A nanobody against a class I/II-fold aminotransferase

The starting design is a nanobody that lays its CDR3 along a strand of the target, a pyridoxal phosphate-dependent enzyme of the aminotransferase class I/II fold from Enterobacteriaceae.

Target sequence, possibly a single domain: NHLVASQGIYSAIGGLVHAGDEVIYFEPSFDSYAPIVRLQGATPVAIKLTVPDFAINWDEVRAAITPRTRMIIINTPHNPSGQVLS

Starting nanobody: QVQLVESVGGLVQPGDSLRLSCAASGPDFDRYVMAWFRQVPGKEREFVSHIDTSGSTYYADSVEGRFTISRDSAKRTVYLQMNTLAPEDTAAYYCAAFLPRPIGGHILILGISWGQGTLVTVSS

Computed backbone of the complex, before any changes:
């Protein structure tokens, strides 16, 4: 259930993300993570999914990580192996 | 939240080897992806290597073949063996830990834990 799953992510952002933080997420996405991240005073950092597979380019993720990174939001269908930072 | 402490680095000559260690305290060591990053003053912190809980490793192109990451669950420690060091490897090296958590059709990595950093200097 996509809508129920999204509620958990929105709650995590609201509860854990603070001003000055960075949140890495992937586009395209159904959910509007960027506005919620900005409401916390944080910066959304978008990484585009590959085409045509809509998969994560982990080299881009590794390059985007900074000391300010608070959260990385990975949608399970875009990471079918389950491995992060592969 | 895991706490990370790196070993003392060093001053070495080109071609030398050096091994760094990073001791982890706190719960759930076996659930973390462990990593090394490095930072030259005035520049962005950059990825060096990571190792997941299965022992699968990944290396930045600039260090592959020369550096080896490993972990020891019993000692709750991650290592970086640095061989064939060159002046370009001079940097502060940071241990990092990533905790993936499945939440509602997503995996969240919440907060990256960082060590204090340790200086490695390779001089000619």
């Amino acid at each position: 259930n996509h809508l129920v799953a999204s509620q958990g992510i929105y709650s995590a952002i609201g509860g854990l993300v603070h001003a000055g933080d960075e949140v890495i997420y992937f586009e395209p996405s159904f959910d509007s993570y960027a506005p919620i991240v900005r409401l916390q005073g944080a910066t959304p950092v978008a990484i585009k999914l590959t085409v045509p597979d809509f998969a994560i380019n982990w080299d881009e993720v590794r390059a985007a990580i900074t000391p300010r990174t608070r959260m990385i939001i990975i949608n399970t269908p875009h990471n079918p192996s389950g491995q992060v930072l592969s | 939240q895991v706490q990370l402490v790196e070993s003392v680095g060093g001053l070495v000559q080109p071609g030398d080897s050096l091994r760094l260690s990073c001791a982890a305290s706190g719960p759930d060591f076996d659930r973390y992806v462990m990593a090394w990053f490095r930072q030259v003053p005035g520049k962005e912190r950059e990825f060096v290597s990571h190792i997941d809980t299965s022992g699968s490793t990944y290396y930045a192109d600039s260090v592959e073949g020369r550096f080896t990451i490993s972990r020891d669950s019993a000692k709750r420690t991650v290592y970086l063996q640095m061989n064939t060091l060159a002046p370009e490897d001079t940097a502060a090296y940071y241990c990092a830990a990533f905790l993936p958590r499945p939440i509602g059709g997503h995996i969240l990595i919440l907060g990256i834990s960082w060590g204090q950093g340790t200086l490695v200097t390779v001089s000619s």

Residues are numbered sequentially along each chain, without an antibody numbering scheme. The binder's G105, I107, I109 and G111 form backbone hydrogen bonds with target T76, I74, I72 and R70, respectively. Its CDR2 reaches target R62 and L85, while its framework covers target I65 and P67. Every structure and outcome here is computed, and none is measured.

Each variant is compared with the parent sequence, the best design up to that point. Replacements are always in the binder.

Problem: What do L110->Y and I112->K do in CDR3?

Solution: The variant is predicted to stabilize the complex and becomes the parent sequence. Y110 keeps the leucine's contacts with target L16 and M71, while K112 gives up those with target I65 and T69. The binder's G111 adds a hydrogen bond to target R70, which may help, but neither replacement can be credited alone.

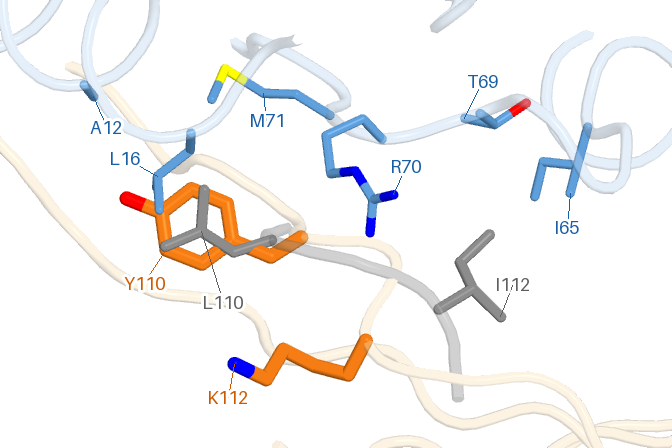
L110->Y and I112->K near target L16, I65, T69 and M71, with old side chains gray, new ones orange and target residues blue. In every panel, a dashed line is a polar contact in that particular model; the discussion ignores those that don't recur across predictions.

Problem: How does V33->S in CDR1 fare alongside I109->F in CDR3?

Solution: The pair is predicted to destabilize the complex greatly, leaving no reliable binding mode. In the parent, V33 touches target L85, and I109 nestles among target I72, I74 and V84. A rigid ring may not fit that hydrophobic patch.

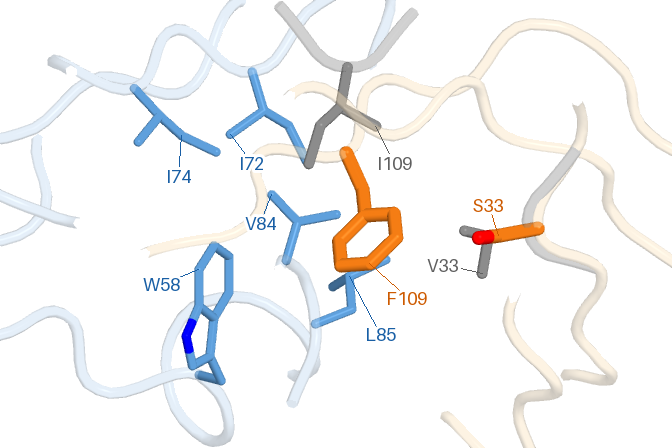
I109->F and V33->S laid onto the parent's pose, with target I72, I74, V84 and L85.

Problem: What follows from Y58->Q in CDR2 and G111->L in CDR3?

Solution: These are predicted to stabilize the complex, and both carry forward. Q58 trades the tyrosine's contacts with target D59 and R62 for one with target S86. L111 retains the backbone bonding and adds a side chain against target T69 and R70, plausibly burying surface that glycine leaves open.

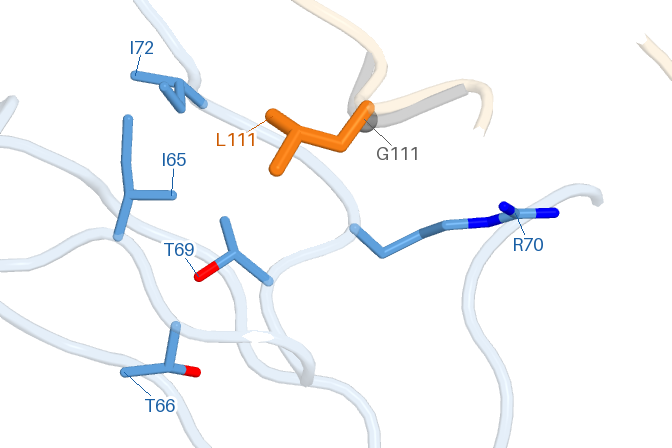
G111->L beside target T69 and R70.

Problem: Can H50->Q in CDR2 and H106->R in CDR3 stand in for the histidines?

Solution: No, they are predicted to destabilize the complex severely. Q50 preserves the contacts with target R62 and L85, which casts suspicion on R106. It loses the histidine's hydrogen bonds to target Y33 and N75 and its fit against target I9 and I74. The pose shifts, with binder L108 replacing I107 as the backbone partner of target I74.

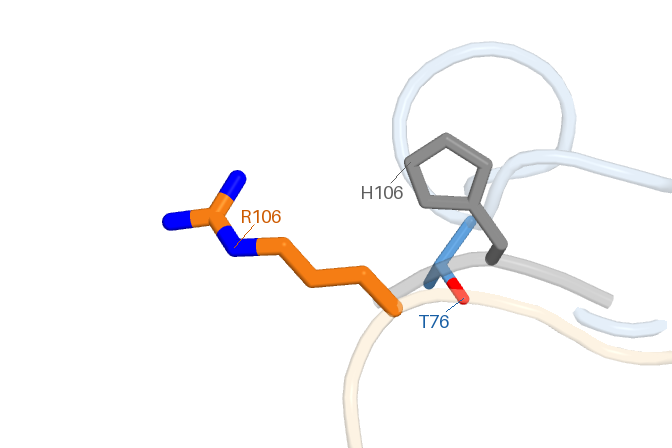
H106->R near target T76, with the old binder laid onto the new pose.

Problem: What happens with F98->N and I109->P in CDR3?

Solution: The variant is predicted to destabilize the complex sharply, and its placement becomes uncertain. F98 normally covers target I65, a poor match for polar asparagine. Proline lacks an amide hydrogen, so it probably disrupts the backbone pairing with target I72.

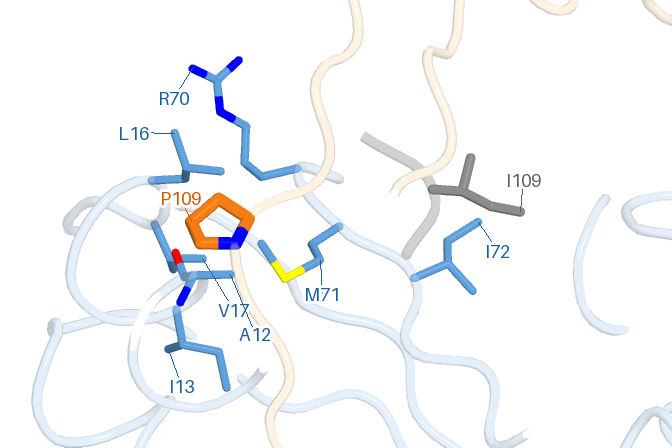
I109->P laid onto the parent's pose, near target R70, M71 and I72.

Problem: What is the effect of H50->F in CDR2 with G105->K in CDR3?

Solution: Together they are predicted to destabilize the complex heavily. K105 still bonds to target T76 through its backbone. F50, however, cannot reproduce the histidine's hydrogen bonds to target R62 and L85 and makes no lasting contact. Binder Q58, F98 and P100 lose contacts too.

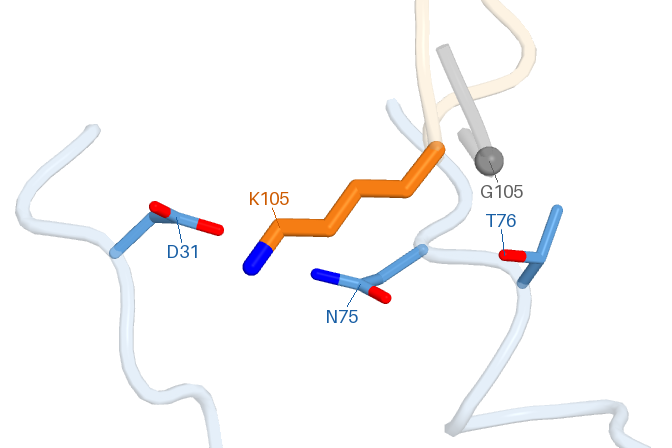
G105->K beside target D31, N75 and T76.

Problem: What about H50->Y with F98->L in CDR3?

Solution: This variant is also predicted to destabilize the complex greatly. Y50 bonds to the backbone of target V84, abandoning target R62 and L85, and the smaller L98 slips off target I65. Either loss could matter.

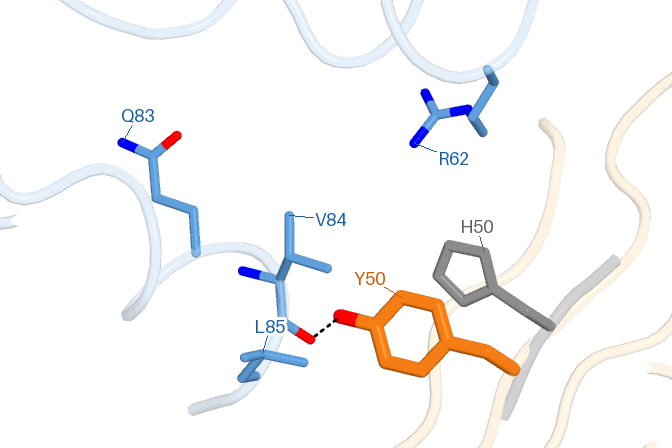
H50->Y among target R62, V84 and L85.

Problem: How do F98->W and I103->L affect the interface?

Solution: These CDR3 replacements are predicted to leave stability about unchanged, so the parent stays. W98 keeps target I65 and also reaches target L85, while L103 meets target G8 and I9 just as isoleucine does. Similar chemistry seems tolerated at both sites.

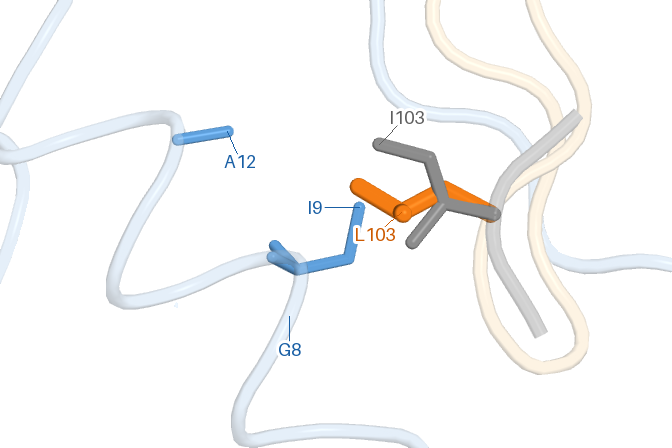
I103->L against target G8, I9 and A12.

Problem: What comes of combining V33->S with L111->Q?

Solution: The combination is predicted to destabilize the complex. S33, like valine, only grazes target L85. Q111 holds target R70 but loses target T69, and binder H50 loses its hydrogen bond to target R62. Since a pose survives with S33, I109->F is the likelier cause of the earlier collapse.

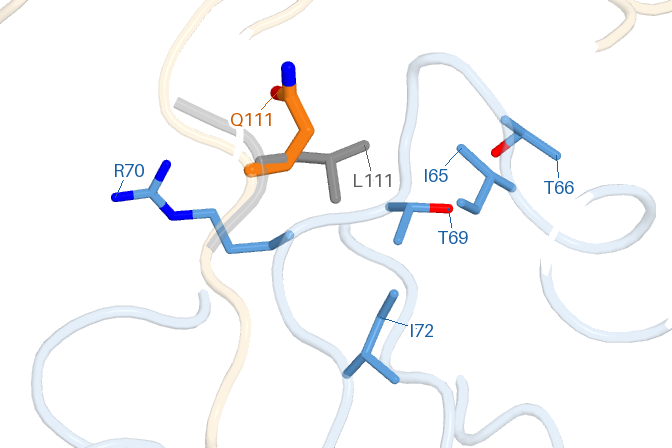
L111->Q near target T69 and R70.

Problem: What do G104->S and the reversal Y110->L bring to CDR3?

Solution: They are predicted to stabilize the complex, giving a new parent sequence. S104, like glycine, merely brushes target A5. L110 touches target L16 and M71, whereas the parent's tyrosine reaches only L16. Binder H106 and I107 gain contact with target Y33 and I74, respectively. Leucine may fit more snugly, so the earlier gain need not be tyrosine's doing.

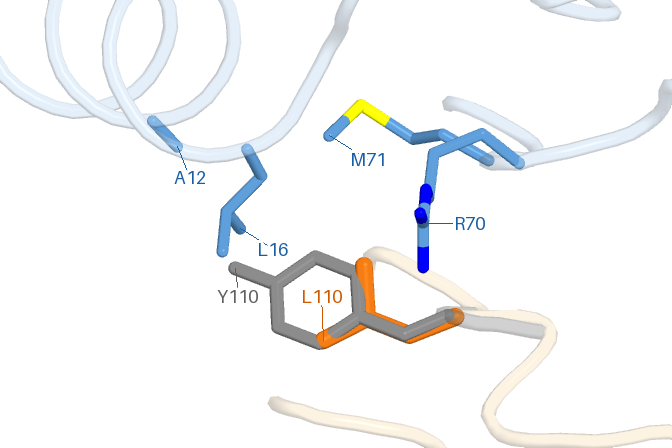
Y110->L beside target L16 and M71.

Problem: How does the binder respond to D52->L in CDR2 and I109->R?

Solution: The variant is predicted to destabilize the complex drastically, with no dependable pose. D52 hardly reaches target Q83, whereas I109 now lies among target W58, I72, I74, V84 and L85. Burying a charge there is the more probable cost.

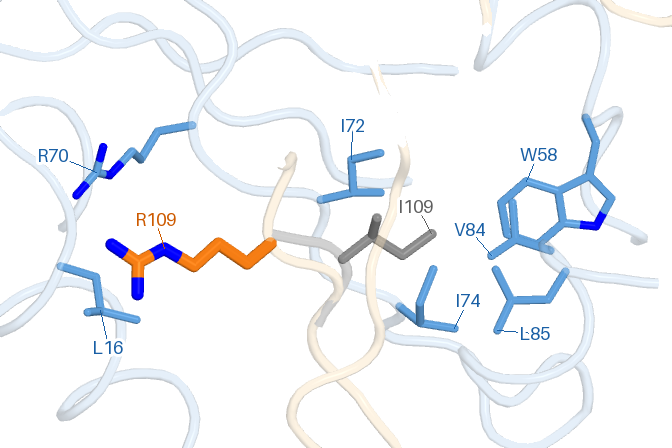
I109->R among target W58, I72, I74, V84 and L85.

Problem: What do I107->F and L111->F do along the strand?

Solution: They are predicted to destabilize the complex strongly. F107 keeps target I74 and V84, and F111 even adds target I65 and I72. Yet binder V33 loses target L85, and binder H50 loses target R62. The bulkier rings may pry that part of the interface open.

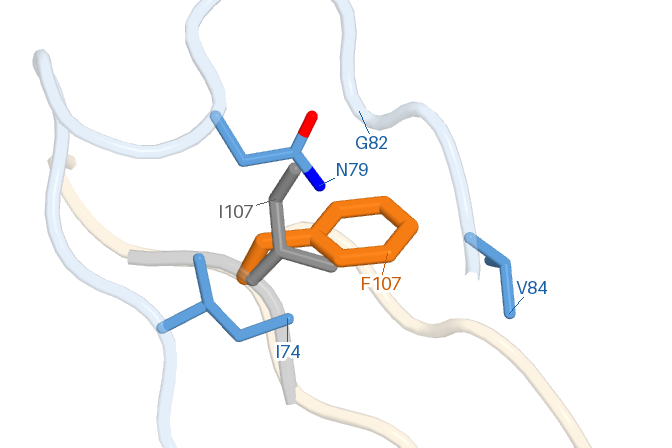
I107->F near target I74, N79, G82 and V84.

Problem: Where do V33->I and L111->E leave the design?

Solution: Predicted stability is about the same, and the parent is retained. I33 maintains the contact with target L85. E111 loses target T69 but forms a salt bridge with target R70, which may compensate.

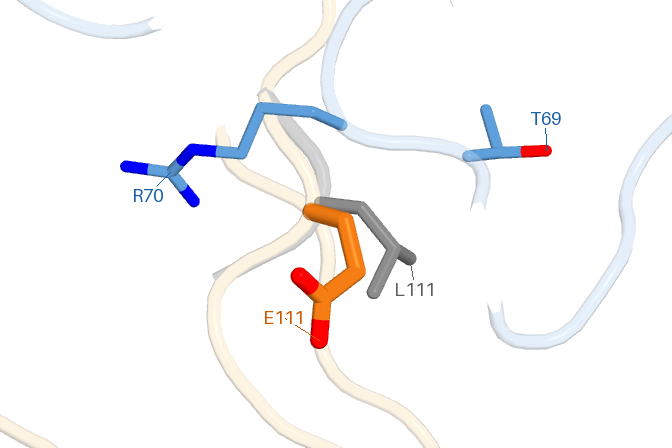
L111->E beside target T69 and R70.

Problem: What results from G105->K with I109->M?

Solution: The pair is predicted to destabilize the complex greatly, and no trustworthy pose emerges. K105 has already proved compatible with bonding to target T76, so methionine is the stronger suspect. Although hydrophobic, it may lack the branched shape that suits the patch around target I72 and I74.

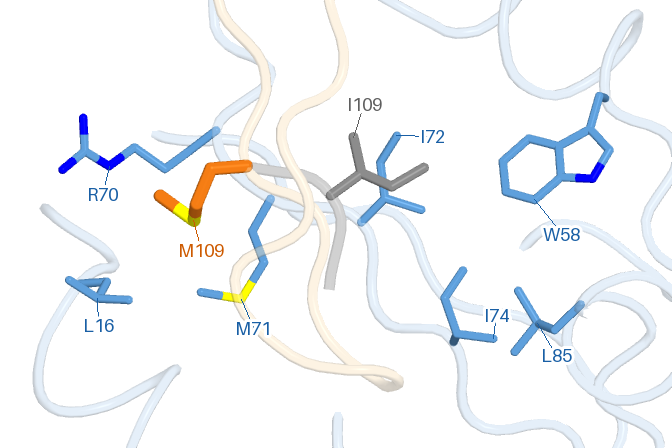
I109->M among target W58, I72, I74 and L85.

Problem: How do V33->L in CDR1 and L108->V in CDR3 compare with the parent?

Solution: They are predicted to make little difference to stability and are not kept. L33 still meets target L85. The shorter V108 keeps target M71 but loses target I9 and I73, perhaps offset by binder H106 reaching target I73 and binder I103 reaching target A12.

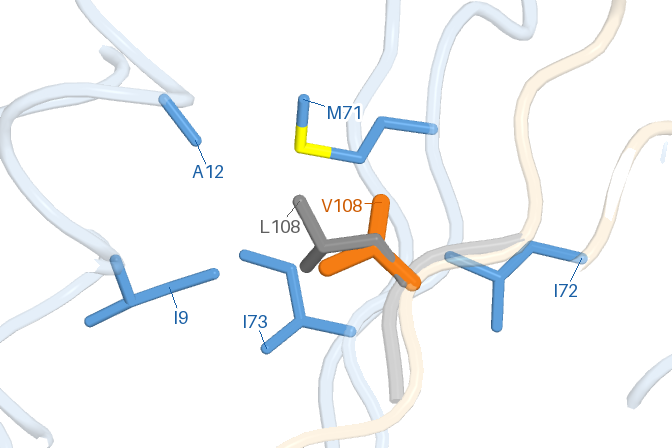
L108->V near target I9, M71 and I73.

Problem: What follows from G105->A and I107->Y?

Solution: This variant is predicted to destabilize the complex severely, and its binding mode is unresolved. In the parent, G105 bonds to target T76, and I107 rests against target I74 and V84. Tyrosine may be too bulky, as phenylalanine may be, or alanine may restrict the loop.

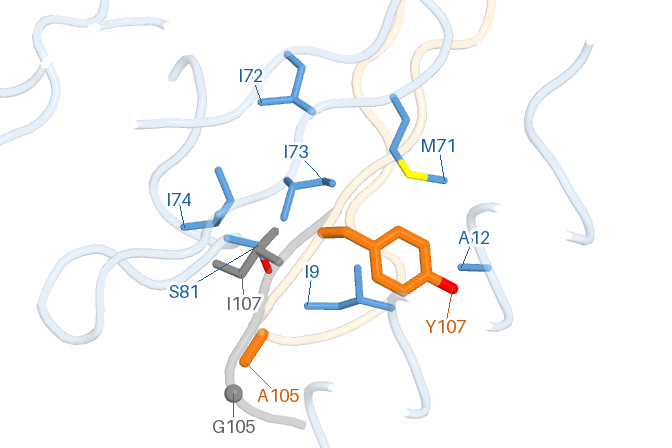
I107->Y and G105->A near target I72, I73 and I74.

Problem: What happens when H106->D accompanies L108->Y?

Solution: They are predicted to destabilize the complex greatly. D106 leaves target I9, Y33 and N75 for target T76 and P77. Y108 leaves target I9, M71 and I73 to pair with target I74. The strand slips much as it does with R106, suggesting that histidine helps hold it in register.

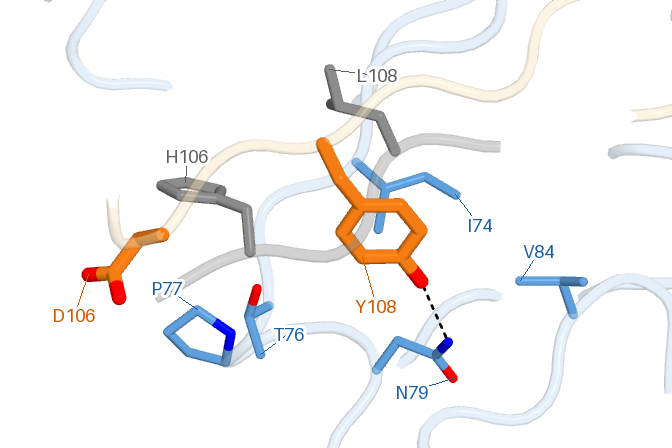
H106->D and L108->Y near target I74, T76, P77 and V84, with the old binder laid onto the new pose.

Problem: What do I103->T and L111->I change in CDR3?

Solution: Stability is predicted to stay roughly level, so the parent stands. T103, like the isoleucine in this parent, only skims target G8 and A12. I111 keeps target T69 and R70 and adds target I72, without evident benefit.

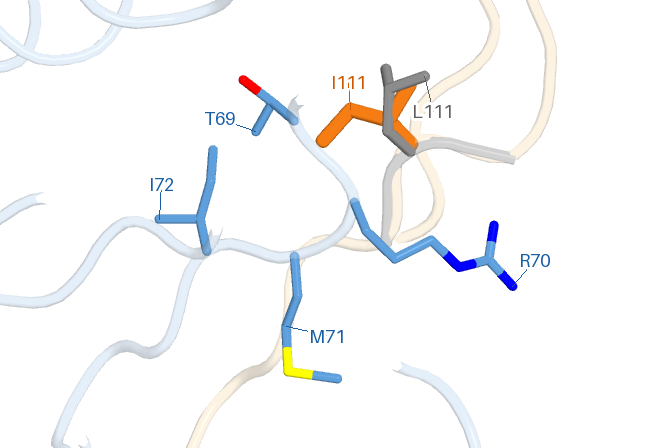
L111->I beside target T69, R70 and I72.

The best design overall carries Y58->Q, G104->S, G111->L and I112->K, with L110 restored. It has a confidently modelled interface and is predicted to form a far more stable complex than the starting design.

Final nanobody: QVQLVESVGGLVQPGDSLRLSCAASGPDFDRYVMAWFRQVPGKEREFVSHIDTSGSTQYADSVEGRFTISRDSAKRTVYLQMNTLAPEDTAAYYCAAFLPRPISGHILILLKSWGQGTLVTVSS

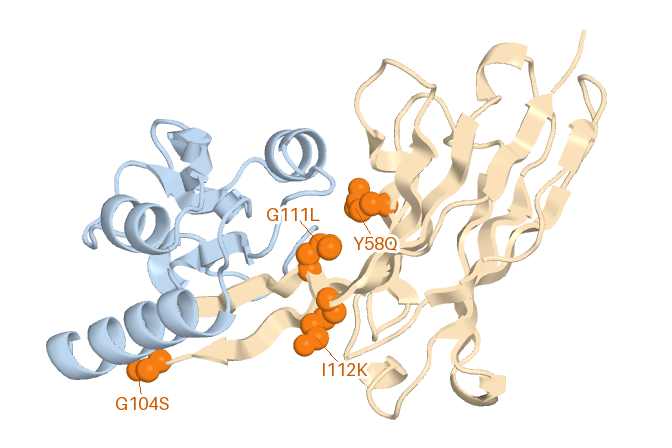
The final complex, with the target pale blue, the binder pale orange and side chains that differ from the start as orange spheres.

The predictions favor a CDR3 that pairs in register with the target from R70 to T76. They favor isoleucine at binder positions 107 and 109, against the hydrophobic patch around target I72, I74 and V84, and leucine at 108 and 110, facing target I9, L16 and M71. Binder H106 appears to anchor the strand at target Y33, while binder H50 supplies hydrogen bonds to target R62 and L85. An aromatic residue at binder position 98 suits target I65.

There is more latitude at binder positions 33, which accepts several aliphatic residues, 103, which accepts leucine or threonine, and 111, where leucine, isoleucine and glutamate fare similarly. Although every replacement is tested with a partner, the predictions argue against replacing I109, placing rings at 107, introducing a charge at 106 or losing the hydrogen bond from binder H50 to target R62.